Designing a minibinder against a YbjN domain-containing protein

The target was a YbjN domain-containing protein from Bacteroidales.

Target sequence: MRQEEIVNEIIKKCGNAEIIPSMGWHFMYNGRNFFYITGKDDGMIRFCIPHLVKADGYDVTQLSEAINDTNRSVKFIKVVKLDCGSVSLNYDHKTSPDETAADIVSHIITALDFASAYLLNKLKRK

Starting binder sequence: MKKKKIQKAIEKFAKEAKKNGGKSLIKKVKKFVKKKIDESGDAKERWLLYALLDALDFVVYNQ

Structure prediction before any mutation:
Amino acid sequence: MRQEEIVNEIIKKCGNAEIIPSMGWHFMYNGRNFFYITGKDDGMIRFCIPHLVKADGYDVTQLSEAINDTNRSVKFIKVVKLDCGSVSLNYDHKTSPDETAADIVSHIITALDFASAYLLNKLKRK
Amino acid sequence: MKKKKIQKAIEKFAKEAKKNGGKSLIKKVKKFVKKKIDESGDAKERWLLYALLDALDFVVYNQ
């Protein structure tokens, strides 16, 4: 699966993509910043929503429980608190020769969007 | 700091980290990026720097 095919499907679904040379592609979807990381030569790719929230804006226990609940309840997506306190969502995919960008890109973006909404809803106070 | 200057720095670090594959070099780059995030007054610049941290983690944790 070629990077160009993936980017074409991003543009088809989201209407935009901006290259960040040597890193990947930035695009906007549903009011959020997404990043397609061009991978290593091992067939691994990553889509992510960088910096969805900052950890220091939430109670430690509340955030930990929301992250765990989201990771447990939403398939495919990893919610990660980075060492710097930034919370991001990752979808890592191992490409195979038989699949196309059309088979996977829309699903990956939709799954990340759903997971972000799920996590943010869990962080709301009631 | 200007958007194109930060993008060039990000490109250089990401390319060097991917090329070398070394965990020690990637750790130094992460530390430098975190410092630049703390120094930045521009929201878009910070977002690009956070995206770089996700990219560096992708390189490191699958090696």
């Amino acid at each position: 699966m070629r990077q160009e095919e993936i980017v074409n499907e991003i543009i088809k679904k989201c209407g935009n993509a901006e290259i960040i040379p040597s890193m990947g592609w930035h695009f906007m979807y549903n009011g959020r910043n997404f990043f397609y990381i061009t991978g290593k030569d091992d067939g691994m790719i990553r889509f992510c929503i960088p910096h969805l929230v900052k950890a220091d804006g939430y109670d430690v226990t509340q955030l930990s429980e929301a992250i765990n609940d989201t990771n447990r309840s939403v398939k495919f997506i990893k919610v990660v608190k980075l060492d710097c306190g930034s919370v991001s969502l990752n979808y890592d995919h191992k490409t195979s020769p038989d699949e196309t960008a059309a088979d996977i890109v829309s699903h990956i973006i939709t799954a990340l969007d759903f997971a972000s909404a799920y996590l943010l809803n869990k962080l709301k106070r009631k | 700091m200007k958007k194109k200057k930060i993008q060039k720095a990000i490109e250089k670090f990401a390319k060097e980290a991917k090329k070398n594959g070394g965990k020690s070099l990637i750790k130094k780059v992460k530390k430098f990026v975190k410092k630049k995030i703390d120094e930045s007054g521009d929201a878009k610049e910070r977002w690009l720097l956070y995206a770089l941290l996700d990219a560096l983690d992708f390189v490191v944790y699958n090696q």

All structures described here, and all gains, losses and neutral effects, were computed rather than measured.

Against the target, the K34Y variant was predicted to perform better than the starting design. In helix 2 of the binder, K34 had formed a salt bridge with target D83 and rested against target C84. Tyrosine kept the C84 contact but gave up the charge pair, while binder K44 gained a salt bridge with target E18. An aromatic ring may have suited the surface at C84 better than a flexible lysine. K34Y was carried forward.

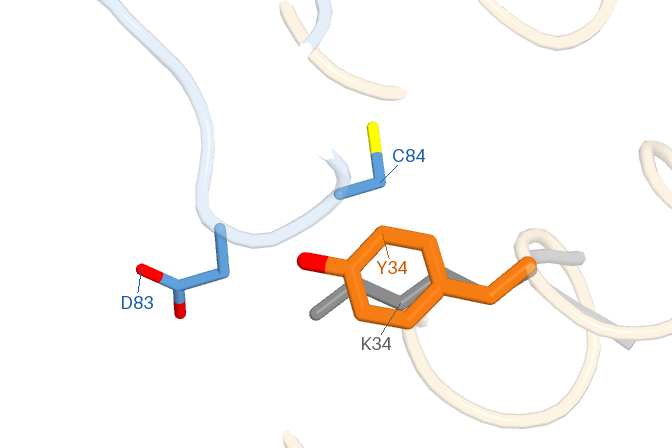
K34Y beside target D83 and C84, with the old side chain in gray, the new one in orange and target residues in blue. Each close-up shows one of several predicted models, with close polar atoms joined by dashes; the text follows the consensus of the predictions, so the two can differ.

In the E11D/F58I variant, predicted binding was far weaker than in the best design so far, and the binder could not be placed reliably. E11 in helix 1 had lain against target P21, and F58 in helix 3 against target I37, K40, M44, I45, R46 and D92. Losing that broadly engaged ring was a plausible cause, although the two mutations were not separated.

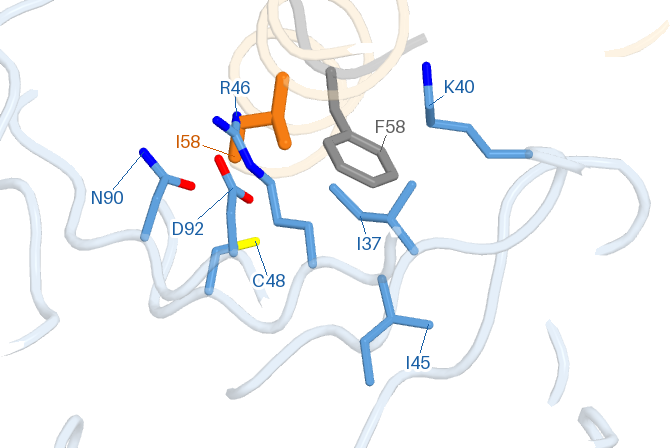
F58I laid onto the earlier design's pose, near target I37, K40, I45, R46 and D92.

W47I/Y50I was flagged by the prediction as probably tighter than the best design so far. In helix 3, W47 had contacted target N33 and P50, whereas I47 reached N33, F35 and H51. At binder position 50, isoleucine kept target H51 and S86 and exchanged C84 for P50. Binder L48 also gained target F35, although helix 1 lost contacts with target P21 and S22. The smaller hydrophobic side chains may have let helix 3 settle more snugly. Both mutations were kept.

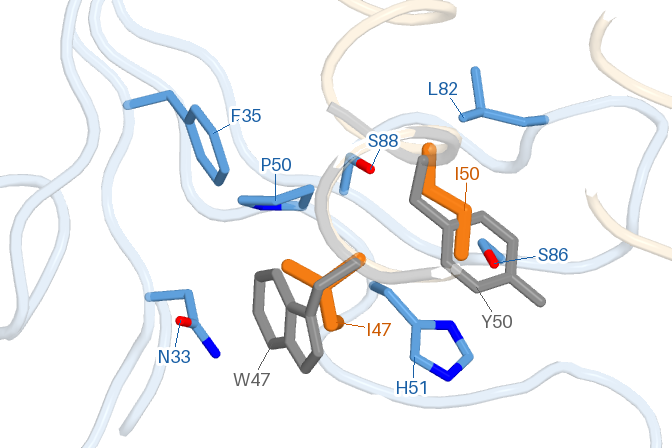
W47I/Y50I with target N33, F35, P50, H51 and S86.

The takeaway for N62H was that predicted binding held steady. N62, in the loop after helix 3, had no persistent partner in this model, and histidine only grazed target M44. Binder L48 lost its contact with target I20, and binder D54 its hydrogen bond to target N90, at no evident cost. The mutation was not adopted.

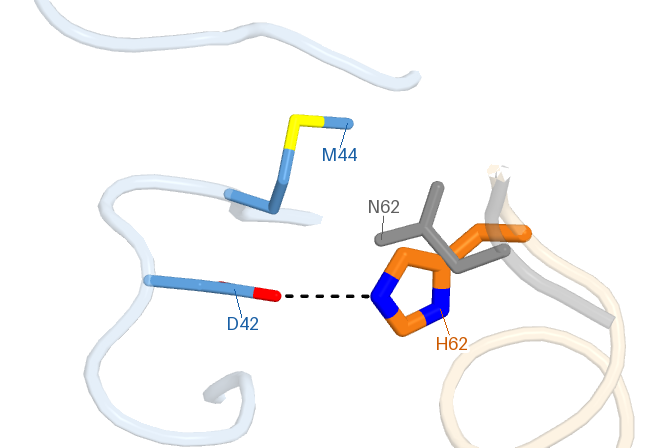
N62H near target D42 and M44.

The F58H variant was predicted to perform worse against the target than the best design so far. Histidine still met target I37, M44, I45 and R46, and added a hydrogen bond to the M44 backbone, but it lost the contacts phenylalanine had made with target G39 and D92. The site appeared to prefer a larger, less polar ring over an extra hydrogen bond. F58 stayed.

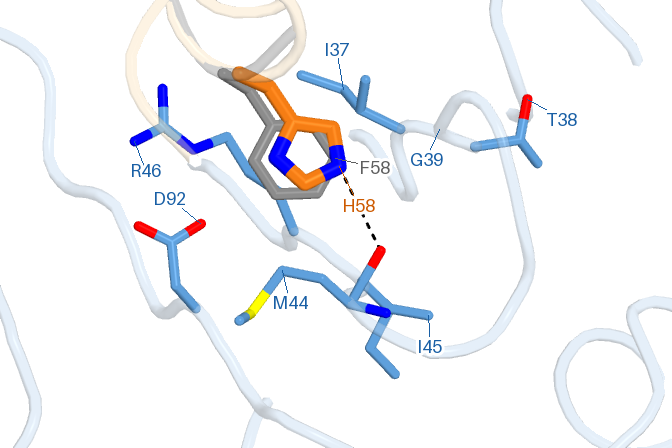
F58H among target I37, G39, M44, I45, R46 and D92.

With A51I, the modelled association was much weaker than in the best design so far, and no dependable binding arrangement emerged. Binder A51 had sat on the contact face of helix 3, against target F35 and P50. Where a methyl group already reaches the target, there is often little spare room, so the branched isoleucine probably did not fit. Alanine was retained.

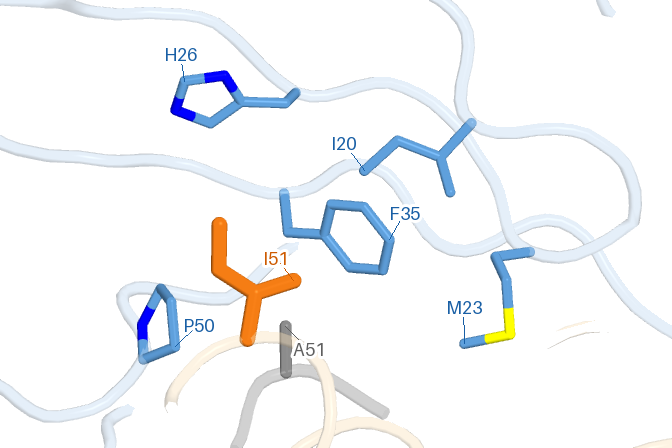
A51I with target I20, M23, H26, F35 and P50.

The I37L variant was predicted to bind more tightly than the best design so far. Binder I37, in helix 2, had only brushed target C84, and leucine made no lasting target contact, so direct packing did not explain the gain. A salt bridge appeared between binder K30 and target D83, perhaps through a small adjustment of the helix. I37L was carried forward.

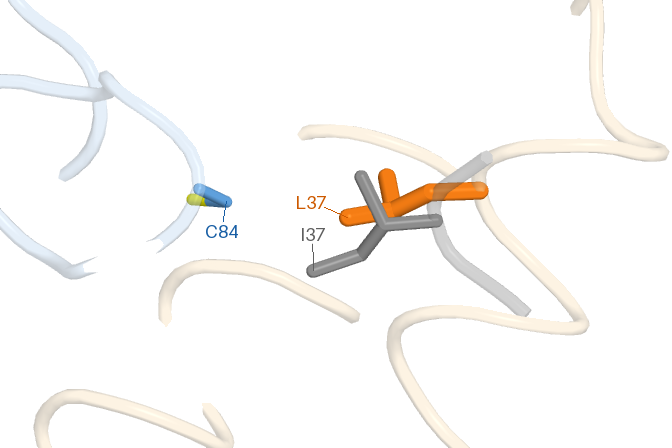
I37L near target C84.

For K15E/D54E, the result was a sharp deterioration in predicted binding. Position 15 in helix 1 had no regular target partner in either form. In helix 3, D54 had made a backbone hydrogen bond with target R46 and a hydrogen bond to target S88. Glutamate kept both and added a salt bridge with R46, a hydrogen bond to N90 and packing against C48, L82 and S88 of the target. Elsewhere, binder K30 lost target D83 and binder L48 lost target M23. The richer local contacts did not account for the decline, and neither mutation was kept.

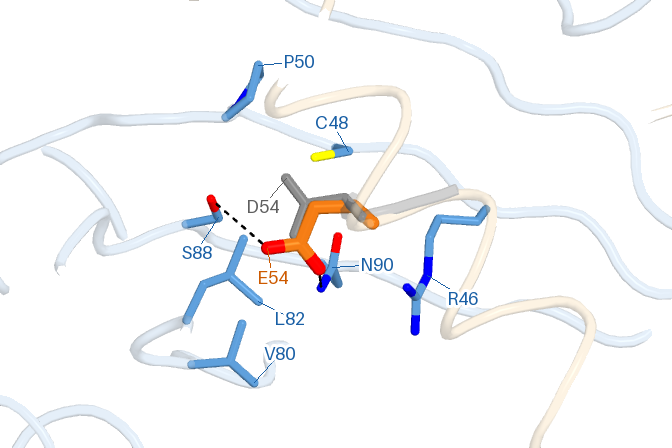
D54E with target R46, C48, L82, S88 and N90.

Tried again with L37 in place, the N62H variant was predicted to perform on par with the best design so far. This time N62 had hydrogen-bonded to target D42 and leaned on target M44, and histidine held neither contact. The neutral outcome suggested that these interactions contributed little. N62 remained.

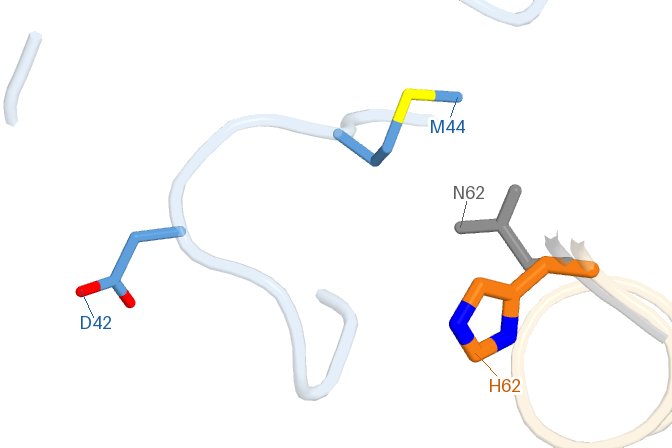
N62H beside target D42 and M44.

In the K30Q variant, binding was computed to be far weaker than in the best design so far, and the binder's position became uncertain. Glutamine is polar but uncharged, so it could not reproduce the salt bridge from helix 2 to target D83. The lost charge may have mattered, although earlier designs had docked without that bridge. K30 was retained.

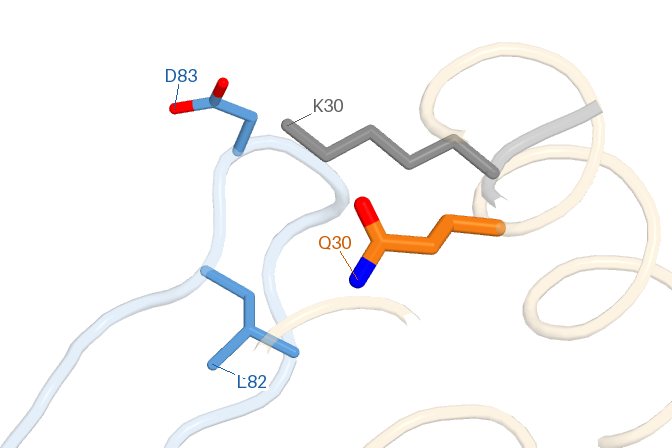
K30Q near target L82 and D83.

Q7A was predicted to be much looser on the target than the best design so far. In helix 1, Q7 had both touched target P21 and hydrogen-bonded to its backbone. Alanine preserved the packing but had no side-chain amide to donate the bond. The contacts of binder K30 with target D83 and binder L48 with target M23 also disappeared, suggesting a disturbance beyond the mutated site. Q7 stayed.

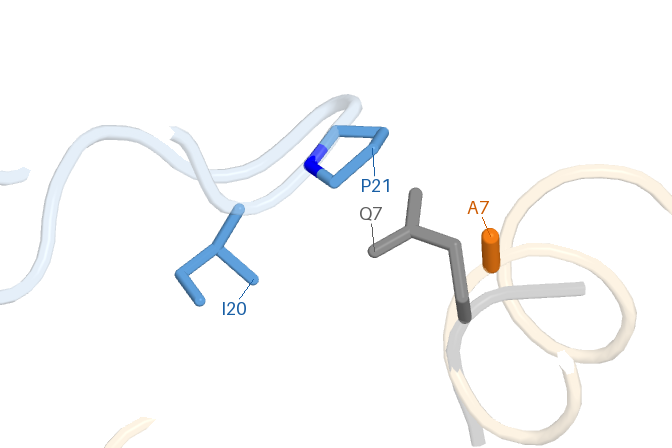
Q7A beside target I20 and P21.

The takeaway for D54I/F58P was that predicted binding deteriorated severely. I54 lay against target F35 and P50, without the hydrogen bonds aspartate had made to target R46 and S88, and P58 held none of the phenylalanine's contacts. The binder shifted on the target, and helix 1 lost contacts with target P21, S22 and M23. Proline lacks a backbone amide hydrogen, so it may have distorted helix 3 as well as removing the aromatic ring. The pair was discarded.

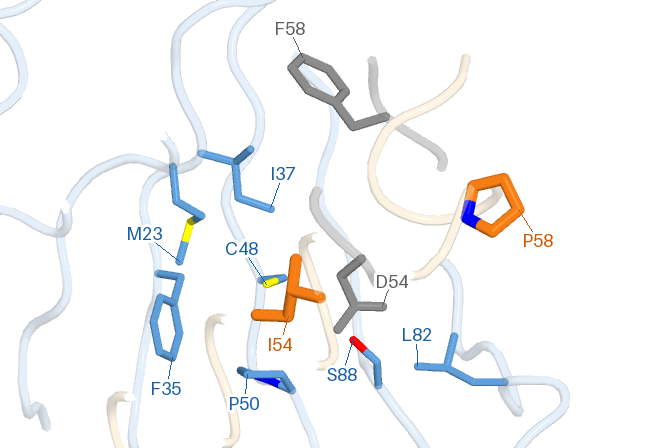
D54I/F58P with target F35, I37, C48, P50 and S88.

Against the target, the L52Q/V59P variant was predicted to fare far worse than the best design so far, and it gave no trustworthy model of the complex. Both helix 3 residues had made only light contact, L52 with target M23 and V59 with target K40. The damage may therefore have been to the binder's own structure, from a proline in the helix or a polar group replacing leucine. Neither mutation was kept.

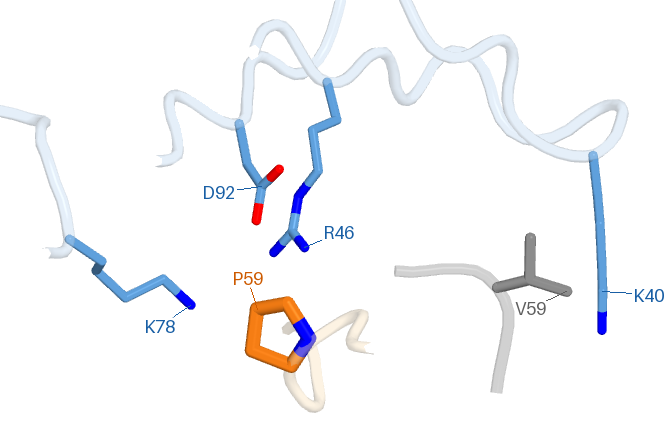
V59P laid onto the earlier design's pose, near target K40, R46, K78 and D92.

In the N62Q variant, modelled binding was weaker than in the best design so far. Glutamine carries the same amide on a longer side chain, and it preserved both the loop's hydrogen bond to target D42 and its packing against target M44. The contacts left the decline unexplained, and N62 stayed.

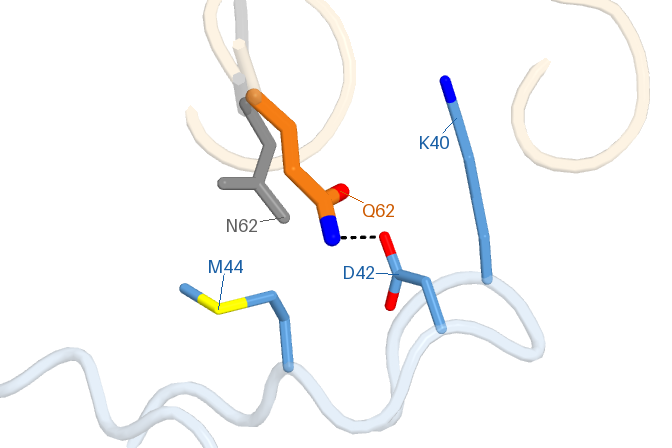
N62Q with target K40, D42 and M44.

In the prediction, Q63N came out as probably indistinguishable from the best design so far. Neither amide at the binder's C-terminus engaged the target consistently, which fitted a neutral result. The mutation was not adopted.

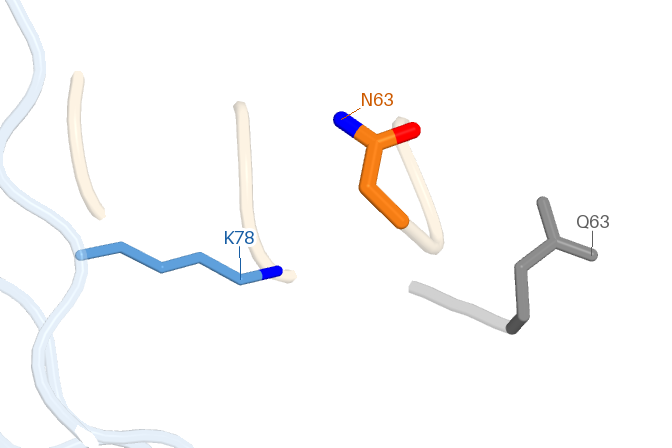
Q63N near target K78, with the old binder laid onto the new pose.

For A55L/Y61D, the finding was that predicted binding improved. In helix 3, leucine met the same target residues as alanine, M23 and I37, and may have filled that hydrophobic patch more completely. Loop position 61 had no stable target contact before or after. Helix 1 also changed its hold: binder E11 and A14 gained contacts along target P21 to M23, while binder Q7 lost P21 and binder I10 lost S22. Neither mutation could be credited alone, and both were carried forward.

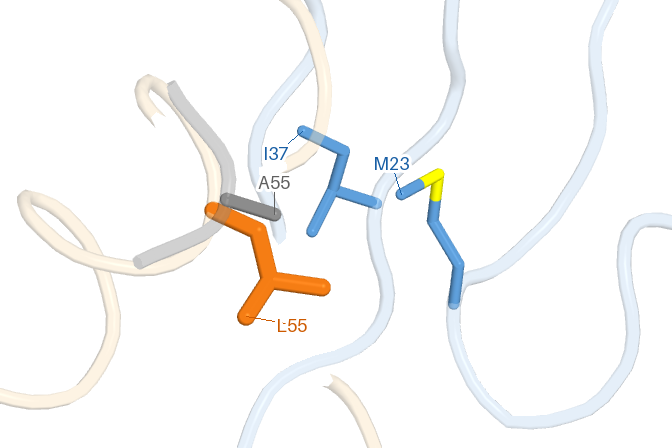
A55L with target M23 and I37.

The K15E/D57R variant was computed to perform far worse than the best design so far. Binder K15 had skimmed target S22, a contact that glutamate lost. In helix 3, D57 had lightly touched target R46 and L82, and arginine added only a glancing contact with target V80. Helix 1 returned to its earlier contacts through Q7 and I10. Placing a positive charge near target R46 may have been unfavorable, but either charge reversal could have contributed. Both were dropped.

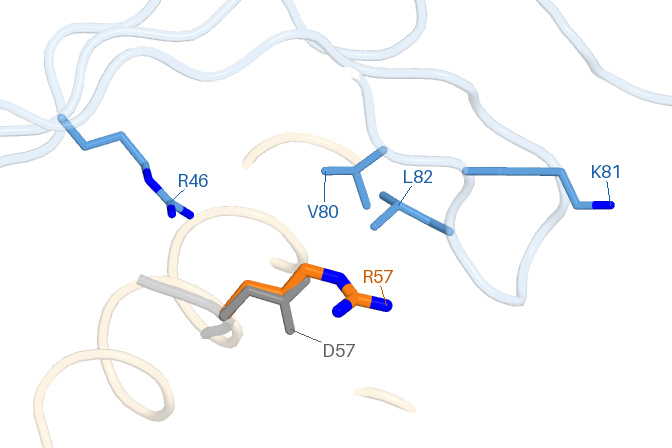
D57R near target R46, V80, K81 and L82.

In the A43R/L48A variant, expected binding was much weaker than in the best design so far, and no reliable docking was found. Both positions lay in helix 3. A43 had no sustained target contact, whereas L48 had covered target I20 and F35. Trimming leucine to a methyl group probably left that hydrophobic surface poorly packed, although the added arginine could also have interfered. The pair was rejected.

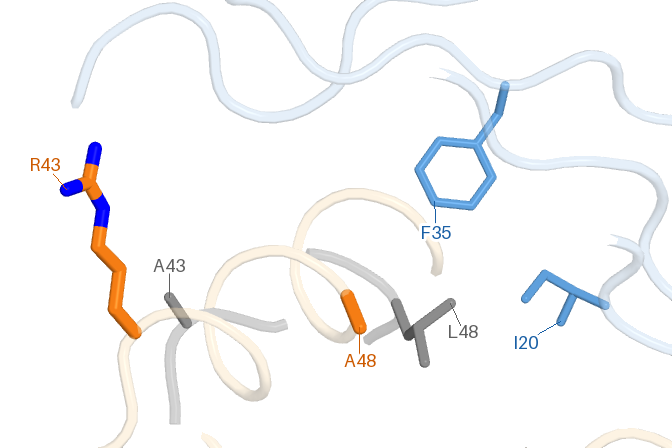
A43R/L48A laid onto the earlier design's pose, with target I20 and F35.

E11I/D57R was flagged by the prediction as probably far looser than the best design so far. Isoleucine rested against target P21 as glutamate had, and R57 only grazed target R46, without aspartate's light contact with target L82. Binder Y34 gained a contact with target D83. A second large decline involving D57R was consistent with repulsion from R46, though that mutation was never tested alone. Neither change was kept.

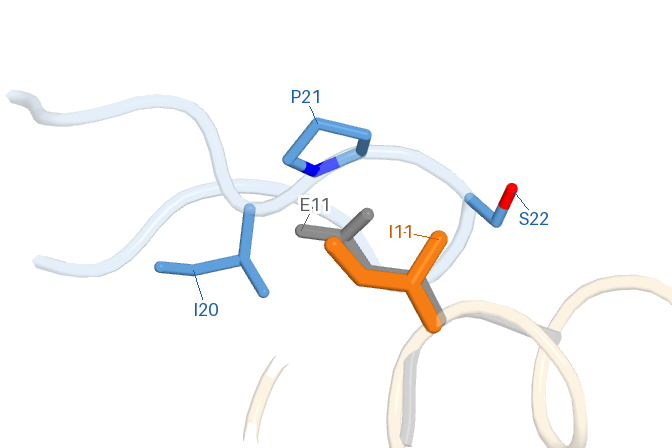
E11I beside target I20, P21 and S22.

The best design overall carried K34Y/I37L/W47I/Y50I/A55L/Y61D. It was predicted to bind far better than the starting design, and its interface was modelled with confidence.

Final binder sequence: MKKKKIQKAIEKFAKEAKKNGGKSLIKKVKKFVYKKLDESGDAKERILLIALLDLLDFVVDNQ

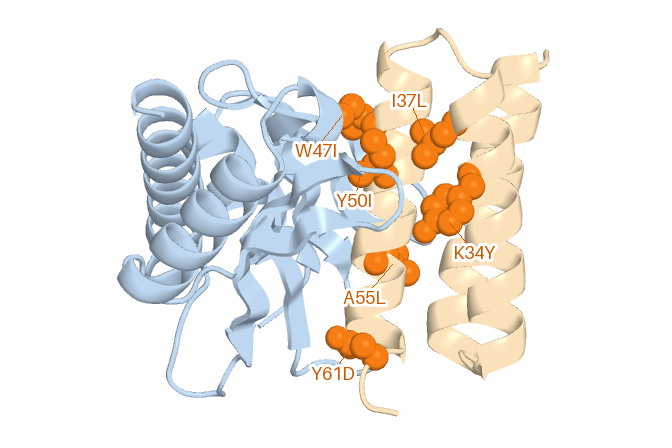
The whole final complex, with the target in pale blue, the binder in pale orange and side chains that differ from the start as orange spheres.

The predictions favored a binder that laid a largely hydrophobic face of helix 3 across the target's strands, with side-chain size matched to each site. Binder position 58 did best with phenylalanine, which reached target I37, G39, M44, I45, R46 and D92. Position 51 favored a small alanine against target F35 and P50. Isoleucines at 47 and 50 together outperformed the original aromatics. Leucine at 48 against target I20 and F35, leucine at 55 against target M23 and I37, and aspartate at 54 bonded to target R46 and S88 completed the favored face, although these three positions were changed only alongside others.

Around that face, the predictions favored binder Y34 and L37 near target C84, while helix 1 lay along target P21 to M23 and binder K44 paired with target E18. They also favored keeping binder Q7 and K30, even though neither held a steady target contact in the final model. The changes to avoid were added bulk at 51, a smaller or more polar residue at 58 and glutamine at 62. On the less direct evidence of paired mutations, the predictions also disfavored proline in helix 3, glutamate at 15 and arginine at 57 beside target R46.